# Fitting a minibinder to an ArsR family regulator

How can a small helical protein grip a surface that mixes positive charge, hydroxyl groups and exposed rings? Charged and polar groups give up water when buried and need partners in return, while nonpolar groups need a matching shape. This is the problem posed by our site on an ArsR family transcriptional regulator from Propionibacteriales.

Target sequence: MPKPLPVIELAPAGGACCAPLADAPLTAEQAEELAVRLKAIADPTRLRLLSLMLASPGMQACTCDLTEPLGLTQPTITHHLRKLAAAGLVVPERRVGNFTYYRVVSDALTGLAGIFAPVTAT

Starting design: PHYVPKADQREFVALAQEGVNLEMDDDEFDDLLLQGEEAIRNGDAALMLTVLRRMKIILEKKRNQ

Modelled complex:
Amino acid sequence: MPKPLPVIELAPAGGACCAPLADAPLTAEQAEELAVRLKAIADPTRLRLLSLMLASPGMQACTCDLTEPLGLTQPTITHHLRKLAAAGLVVPERRVGNFTYYRVVSDALTGLAGIFAPVTAT
Amino acid sequence: PHYVPKADQREFVALAQEGVNLEMDDDEFDDLLLQGEEAIRNGDAALMLTVLRRMKIILEKKRNQ
Repeated sequence: MPKPLPVIELAPAGGACCAPLADAPLTAEQAEELAVRLKAIADPTRLRLLSLMLASPGMQACTCDLTEPLGLTQPTITHHLRKLAAAGLVVPERRVGNFTYYRVVSDALTGLAGIFAPVTAT
Repeated sequence: PHYVPKADQREFVALAQEGVNLEMDDDEFDDLLLQGEEAIRNGDAALMLTVLRRMKIILEKKRNQ
């Protein structure tokens, strides 16, 4: 049986967590880090942002183009993108004029999706 | 149709922008943003006034930290 996948070495905050919880008890530090990420996605607006971005080409979107599809004001979108970025779930990737493109950090989301997976022990 | 006055919408946008500038990391602020966006969508002027009052209080607390 595979061990938990190796933790991805991270330069930015929001690194790989992401063995299933069933593999080993979390340390207090690991639990705090995981809770920060889970709290970042536990918001209706941030879930809608992630859903739209994941459906977009390259898993990215411009802050300027998110207002119309979501029916939200630009500062609300900017606020929530910054909270997702602080948790390492999206990154600002580039600016084009006054527009900032954010991209989903797919490894971070895949890791979170896997924490509740059952683990088949040998 | 129900409508939130444009002045109140502009104030909501300004307070939300202040939250961006202050890097608000507060669950109540997230809830207030949600309620303000819902108030705009639903034309709920009374809810918007409640949201604006609470946003001013929480932002003032943050400014004084």

The binder has 65 residues and meets the target mainly through its first two helices. Each step mutates the best design so far and is compared with it. All structures and binding outcomes here are computed predictions, not measurements.

## Step 1: F29L

Q: Phe29, in the binder's second helix, packs against the target's His79. What does F29L do?

A: It is predicted to be deleterious. Leu29 still meets His79, and the binder's Asp27 gains a salt bridge to the target's Lys83, while its Asp30 trades packing on His80 for Lys83. The smaller side chain may fill this space less well.

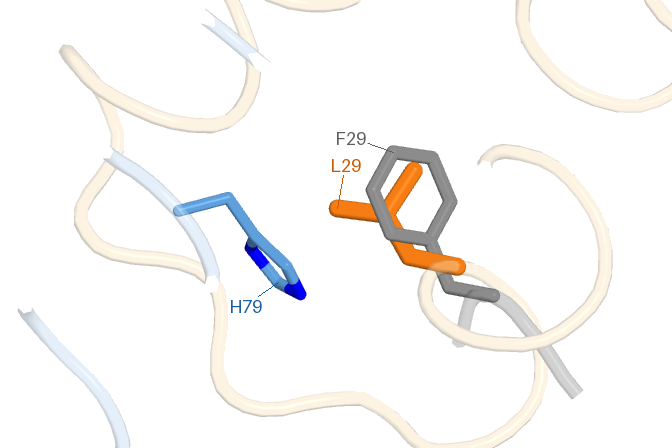
F29L beside His79, with the old side chain in gray, the new one in orange and target residues in blue. The close-ups each come from a single predicted structure, whose polar contacts are dashed; the description keeps to bonds found in a majority of the models.

## Step 2: F29W

Q: And if the same Phe29, resting on the target's His79, grows through F29W?

A: Predicted affinity is higher, and Trp29 is carried forward. It only grazes His79, so the contacts do not explain the gain. Perhaps the larger ring supports the binder's own helices.

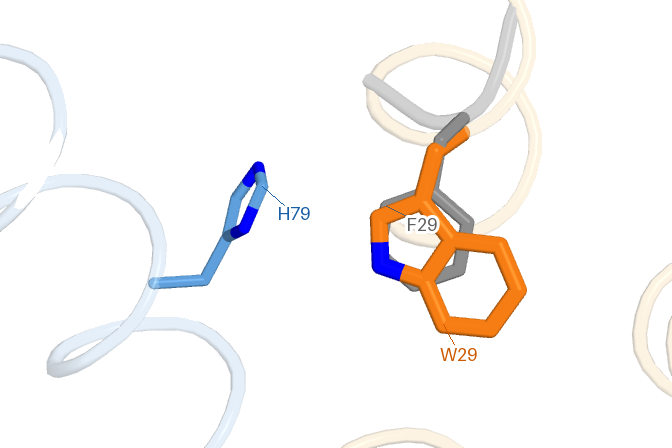
F29W with the target's His79.

## Step 3: V13L, Q17V, L33N

Q: The binder's Val13 packs on the target's Thr73 and Pro75, Gln17 brushes Pro75, and Leu33 lies against His79. What follows from V13L, Q17V and L33N together?

A: A large predicted loss, with no reliable placement of the binder. Polar asparagine may be a poor substitute for leucine against the histidine ring, but the three effects cannot be separated.

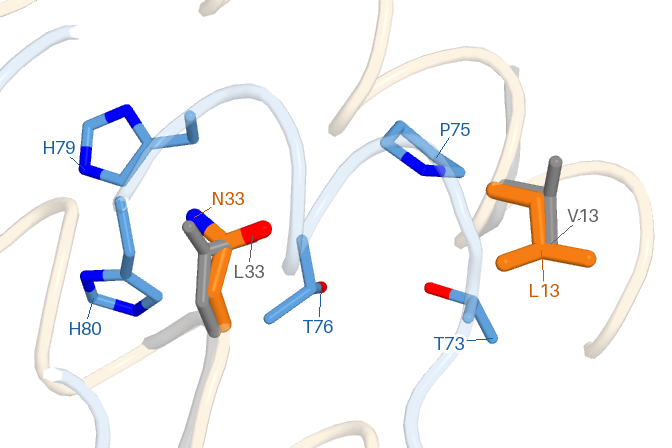
V13L and L33N laid onto the earlier design's pose, near the target's Thr73, Pro75 and His79.

## Step 4: E37D

Q: Glu37, in the binder's second helix, packs on the target's Leu72, Thr73 and Thr76, hydrogen bonding to both threonines and to the Thr73 backbone. E37D keeps the charge and removes a methylene. Does that matter?

A: The mutation is predicted to be strongly deleterious. Yet Asp37 keeps the same partners, and the binder's Arg41 adds a hydrogen bond to the target's Gly71 backbone. The contacts alone give no reason; the shorter side chain may reach its partners only with strain.

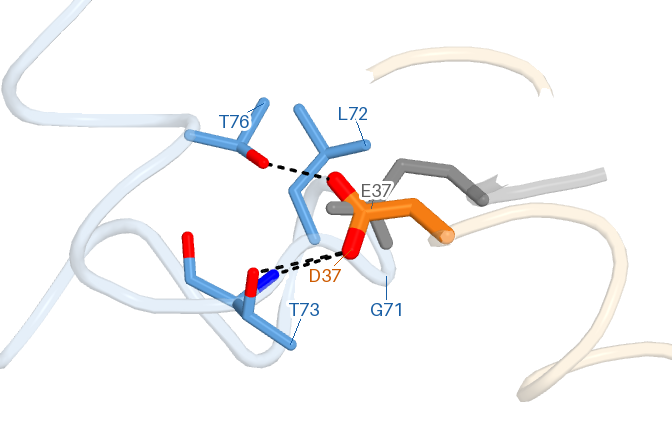
E37D among the target's Gly71, Leu72, Thr73 and Thr76.

## Step 5: V13I, E37Q, R41E

Q: The binder's Val13 touches the target's Thr73 and Pro75, Glu37 bonds to Thr73 and Thr76, and Arg41 skims Gly71. How do V13I, E37Q and R41E fare?

A: Predicted affinity is much lower. Ile13 keeps valine's contacts and Glu41 still skims Gly71, but Gln37 leaves the threonines, bonding to the Gly71 backbone and packing on Leu72. The binder's Asp25 also loses its salt bridge to Lys83. Giving up a carboxylate, a strong acceptor for hydroxyl groups, is a likely cause, though it is not isolated here.

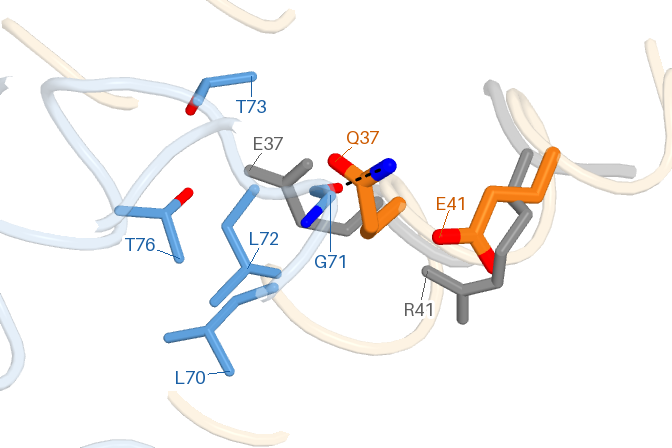
E37Q and R41E near the target's Gly71, Leu72, Thr73 and Thr76.

## Step 6: W29N, L33Q, E37Q

Q: On the binder's second helix, Trp29 grazes the target's His79, Leu33 packs on it, and Glu37 holds Thr73 and Thr76. What if W29N, L33Q and E37Q make all three into amides?

A: The predicted loss is large, and the model finds no dependable binding arrangement. Removing nonpolar surface and the carboxylate together probably leaves this helix little to hold with.

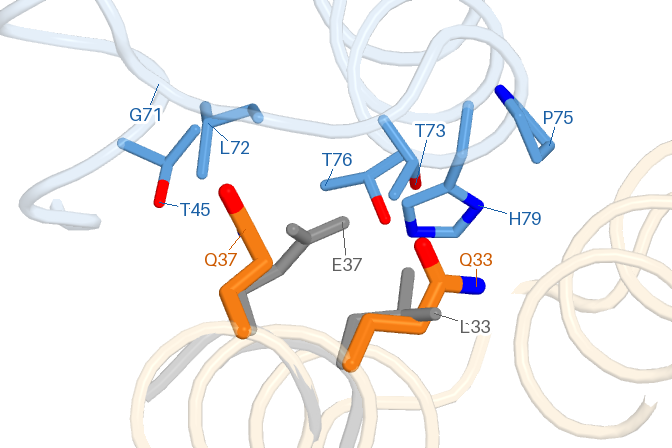
E37Q and L33Q laid onto the earlier design's pose, near the target's Thr73, Thr76 and His79.

## Step 7: Q17W

Q: Gln17, in the binder's first helix, makes only glancing contact with the target's Pro75. What comes of Q17W?

A: It is predicted to be beneficial, and Trp17 joins the best design so far. The indole packs on the target's Gln74, Pro75 and Thr78. Proline rings sit well against aromatic faces, so the gain plausibly comes from covering surface that glutamine left open.

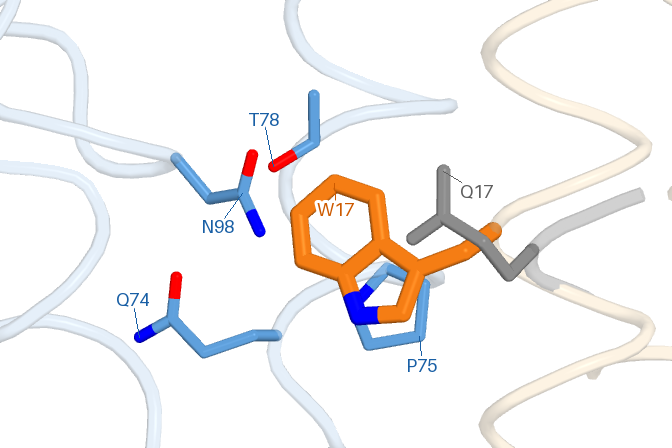
Q17W with the target's Gln74, Pro75, Thr78 and Asn98.

## Step 8: V13I, V51A, R54K

Q: The binder's Val13 rests on the target's Thr73 and Pro75, while Val51 and Arg54, in its third helix, have no lasting target contact. What do V13I, V51A and R54K bring?

A: A predicted gain, and all three are kept. Ile13 has the same partners as valine, and Ala51 and Lys54 make no steady contact. Isoleucine's extra carbon may improve the fit, but effects within the binder could equally contribute.

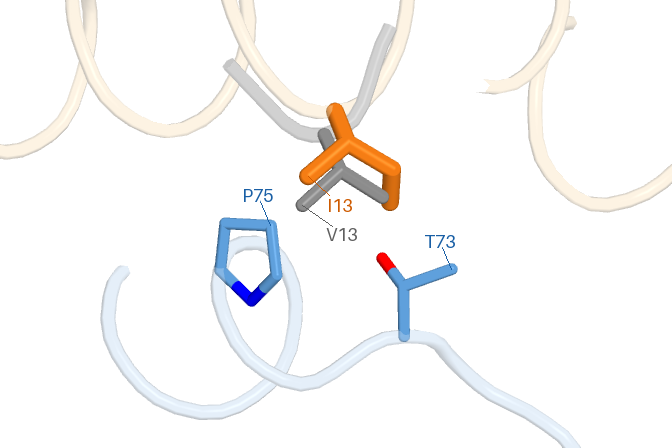
V13I against the target's Thr73 and Pro75.

## Step 9: A16L, E23D, D25E

Q: The binder's Ala16 packs on the target's Pro75. In the following loop, Glu23 has no steady partner, and the Asp25 backbone now hydrogen bonds to the target's Lys83. What happens with A16L, E23D and D25E?

A: Predicted affinity falls sharply. Leu16 still touches Pro75 and Asp23 gains a salt bridge to the target's Arg82, but Glu25 loses Lys83. Crowding at Pro75 or a rearranged loop could be responsible. A new salt bridge does not guarantee a better design.

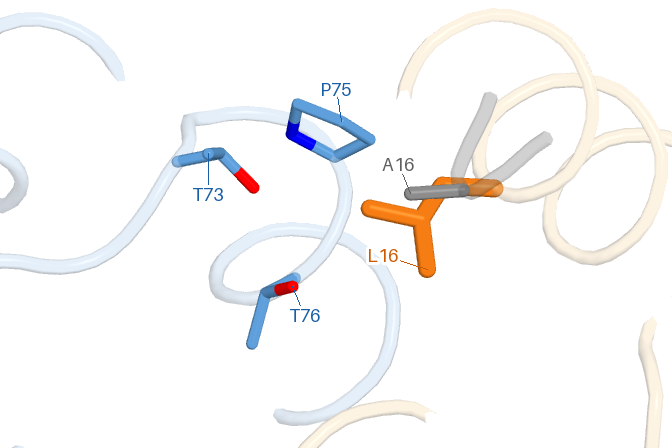
A16L near the target's Thr73, Pro75 and Thr76.

## Step 10: I13M, E23A, L33E

Q: The binder's Ile13 lies on the target's Thr73 and Pro75, Glu23 has no regular contact, and Leu33 now packs on Thr76 as well as His79. How do I13M, E23A and L33E turn out?

A: Together they are predicted to be strongly deleterious, and the binder's position becomes uncertain. Burying a charge at position 33 is a plausible cost, although the other mutations may share the blame.

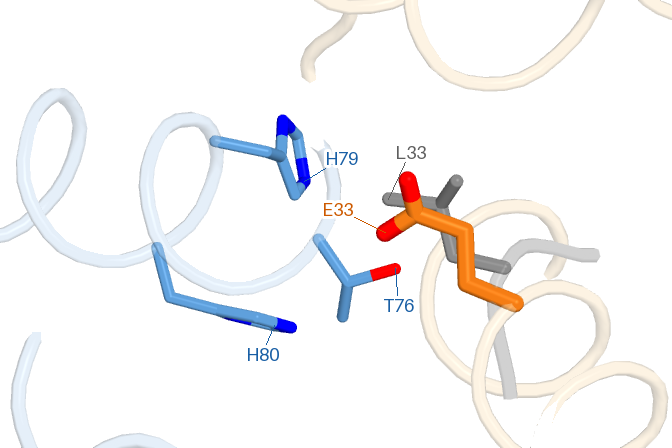
L33E beside the target's Thr76, His79 and His80.

## Step 11: A16P, V20R, D30R

Q: The binder's Ala16 touches the target's Pro75. Val20 packs on Pro75, Thr78, His79 and Arg82, its backbone bonding to Arg82. Asp30, though near the like-charged Asp43, forms salt bridges with Arg46 and Lys83, bonds to His79 and packs on His80. What do A16P, V20R and D30R do?

A: They bring a large predicted loss, with no trustworthy model of the complex. Each is suspect: proline disrupts helices, and both arginines would face positive target residues.

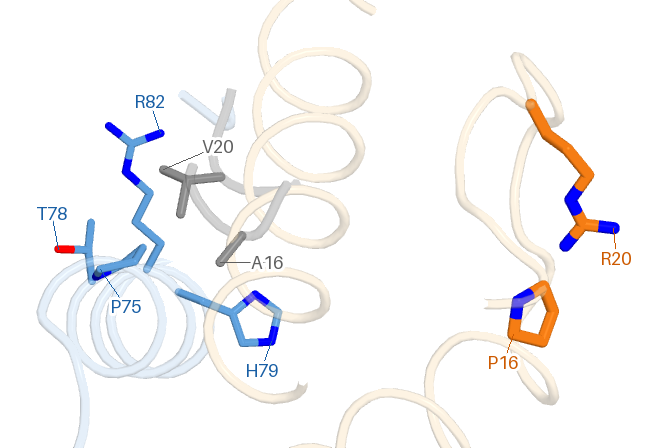
V20R and A16P laid onto the earlier design's pose, near the target's Pro75, Thr78, His79 and Arg82.

## Step 12: D26E

Q: Asp26, in the binder's loop, hardly reaches the target's Lys83. Does D26E change anything?

A: It is predicted to be neutral, so Asp26 stays. Glu26 has the same faint contact, suggesting that side-chain length matters little at this edge.

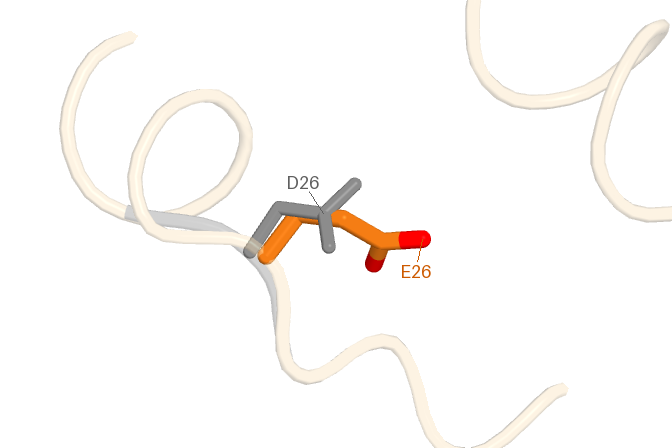
D26E, with no target residue close enough to be drawn.

## Step 13: L34A

Q: Leu34 sits in the binder's second helix without a steady target contact. What is the effect of L34A?

A: Predicted affinity is about the same, and Leu34 remains. Ala34 has no steady contact either, though the binder's Ile13 slips off the target's Pro75. Bulk at position 34 appears dispensable.

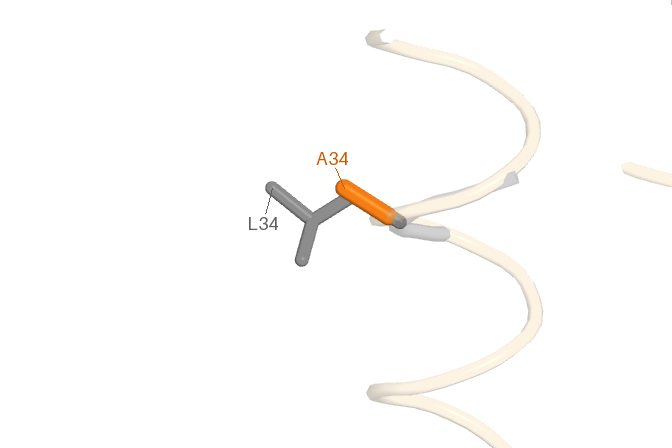
L34A, with no target residue near enough to show.

## Step 14: L33H

Q: The binder's Leu33 packs on the target's Thr76 and His79. How does L33H compare?

A: The result is a predicted loss. His33 keeps both contacts and adds a hydrogen bond to Thr76. Elsewhere, the binder's Asp30 gains packing on Lys83, while its Val20 leaves Pro75. The new bond may not repay the cost of burying a polar ring, consistent with the losses in combinations containing Asn, Gln or Glu here.

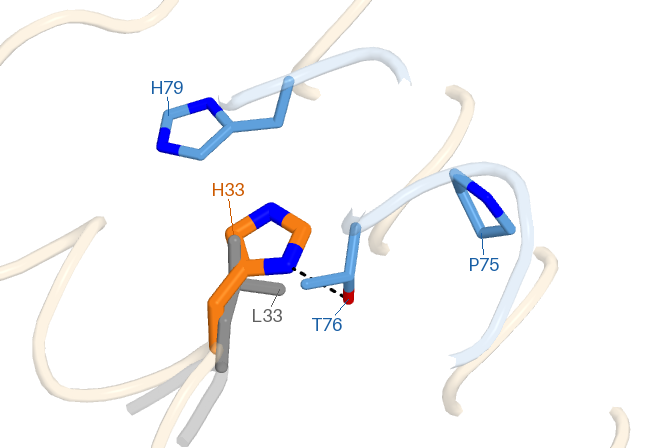
L33H with the target's Pro75, Thr76 and His79.

## Step 15: K61R

Q: Lys61, late in the binder's third helix, has no stable contact with the target. What about K61R?

A: No real change is predicted, and Lys61 is retained. Arg61 preserves the charge and likewise finds no partner on the target.

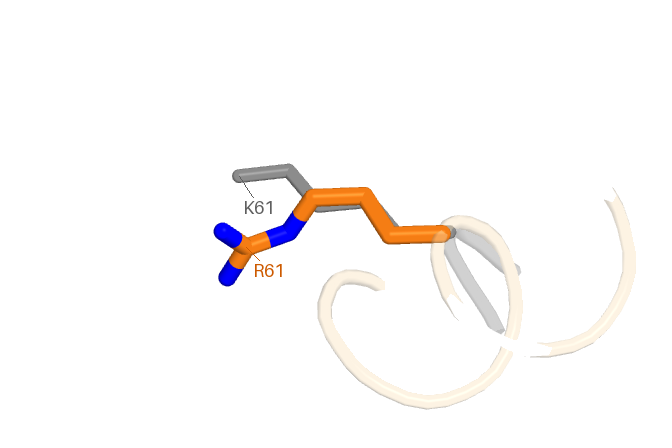
K61R, with no target residue within drawing distance.

## Step 16: A46E

Q: Ala46, also in the binder's third helix, makes no sustained target contact. What does adding a charge with A46E do?

A: The mutation is predicted to be neutral and is not kept. Glu46 does not engage the target, so its charge is probably too remote to matter.

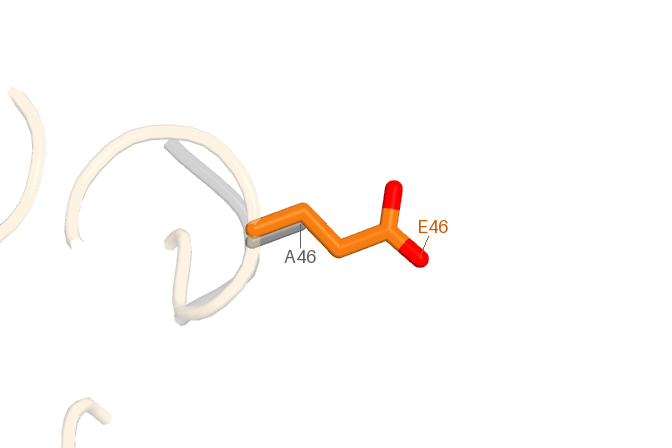
A46E, with no target residue nearby to draw.

## Step 17: V20L

Q: The binder's Val20 sits among the target's Pro75, Thr78, His79 and Arg82, with a backbone hydrogen bond to Arg82. What does the extra carbon of V20L do?

A: Predicted affinity drops steeply. Leu20 packs on the same residues, but the backbone bond is gone. The binder's Asp30 also moves away from the target's Asp43 and loses its salt bridge to Arg46. The longer side chain seems to prop the two proteins apart.

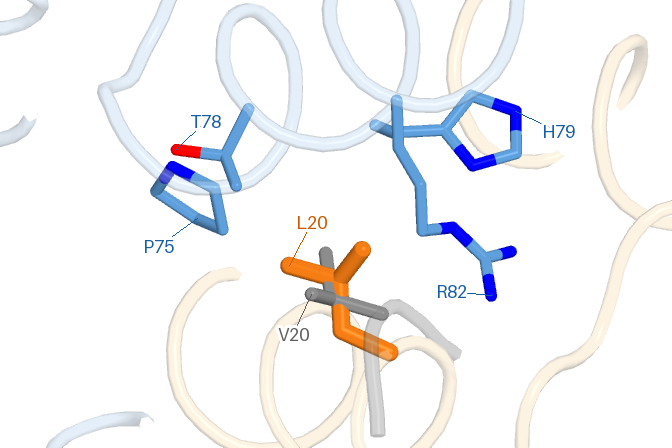
V20L among the target's Pro75, Thr78, His79 and Arg82.

## Step 18: E23K, D30K, E37D

Q: The binder's Glu23 has no steady partner, Asp30 pairs with the target's Arg46 and Lys83, and Glu37 bonds to Thr73 and Thr76. Where do E23K, D30K and E37D lead?

A: To a large predicted loss, with no credible docked position. E37D was already costly alone, and Lys30 would probably replace attraction with repulsion.

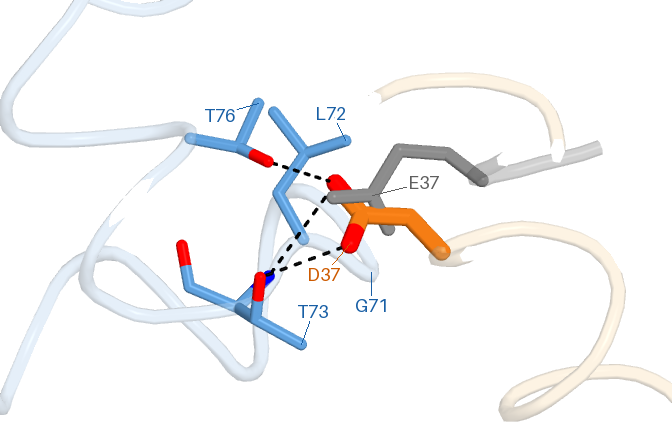
E37D near the target's Gly71, Leu72, Thr73 and Thr76.

## What this target wants from a binder

The best design overall comes from step 8 and carries V13I, Q17W, F29W, V51A and R54K. Its predicted binding is far better than that of the starting design, and its interface is modelled with confidence.

Final design: PHYVPKADQREFIALAWEGVNLEMDDDEWDDLLLQGEEAIRNGDAALMLTALRKMKIILEKKRNQ

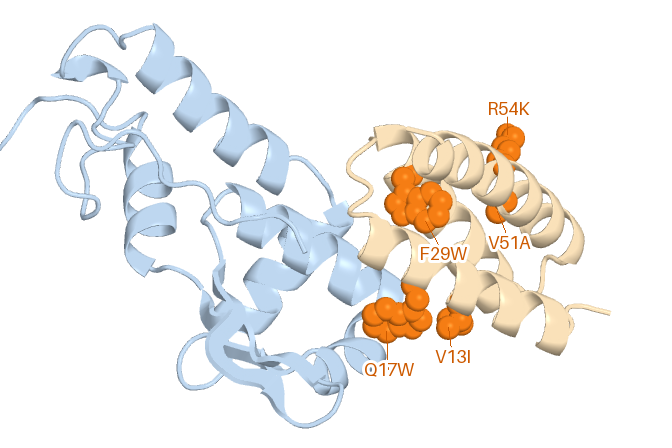
The final complex, with the target in pale blue, the binder in pale orange and side chains that differ from the start as orange spheres.

The predictions favor nonpolar side chains from the binder's first helix around the target's Pro75: a broad aromatic at 17 and compact valine at 20, accompanied by Ile13 and Ala16, whose individual contributions remain untested. Beside the target's His79, they favor tryptophan at binder position 29 and leucine at 33.

Acids flank this packing. The binder's Glu37 appears to need its full length, and probably its charge, to engage the target's Thr73 and Thr76. Its Asp30 pairs with Arg46 and Lys83, and the backbones of Val20 and Asp25 bond to Arg82 and Lys83, respectively. Binder positions 26, 34, 46 and 61 tolerate the substitutions tried.

The predictions argue against lengthening position 20, shrinking 29, shortening 37 or making 33 polar. Positive charge at 30 also looks unfavorable, although it appears only in combinations. On this surface, they favor preserving a close fit over adding a hydrogen bond or salt bridge at its expense.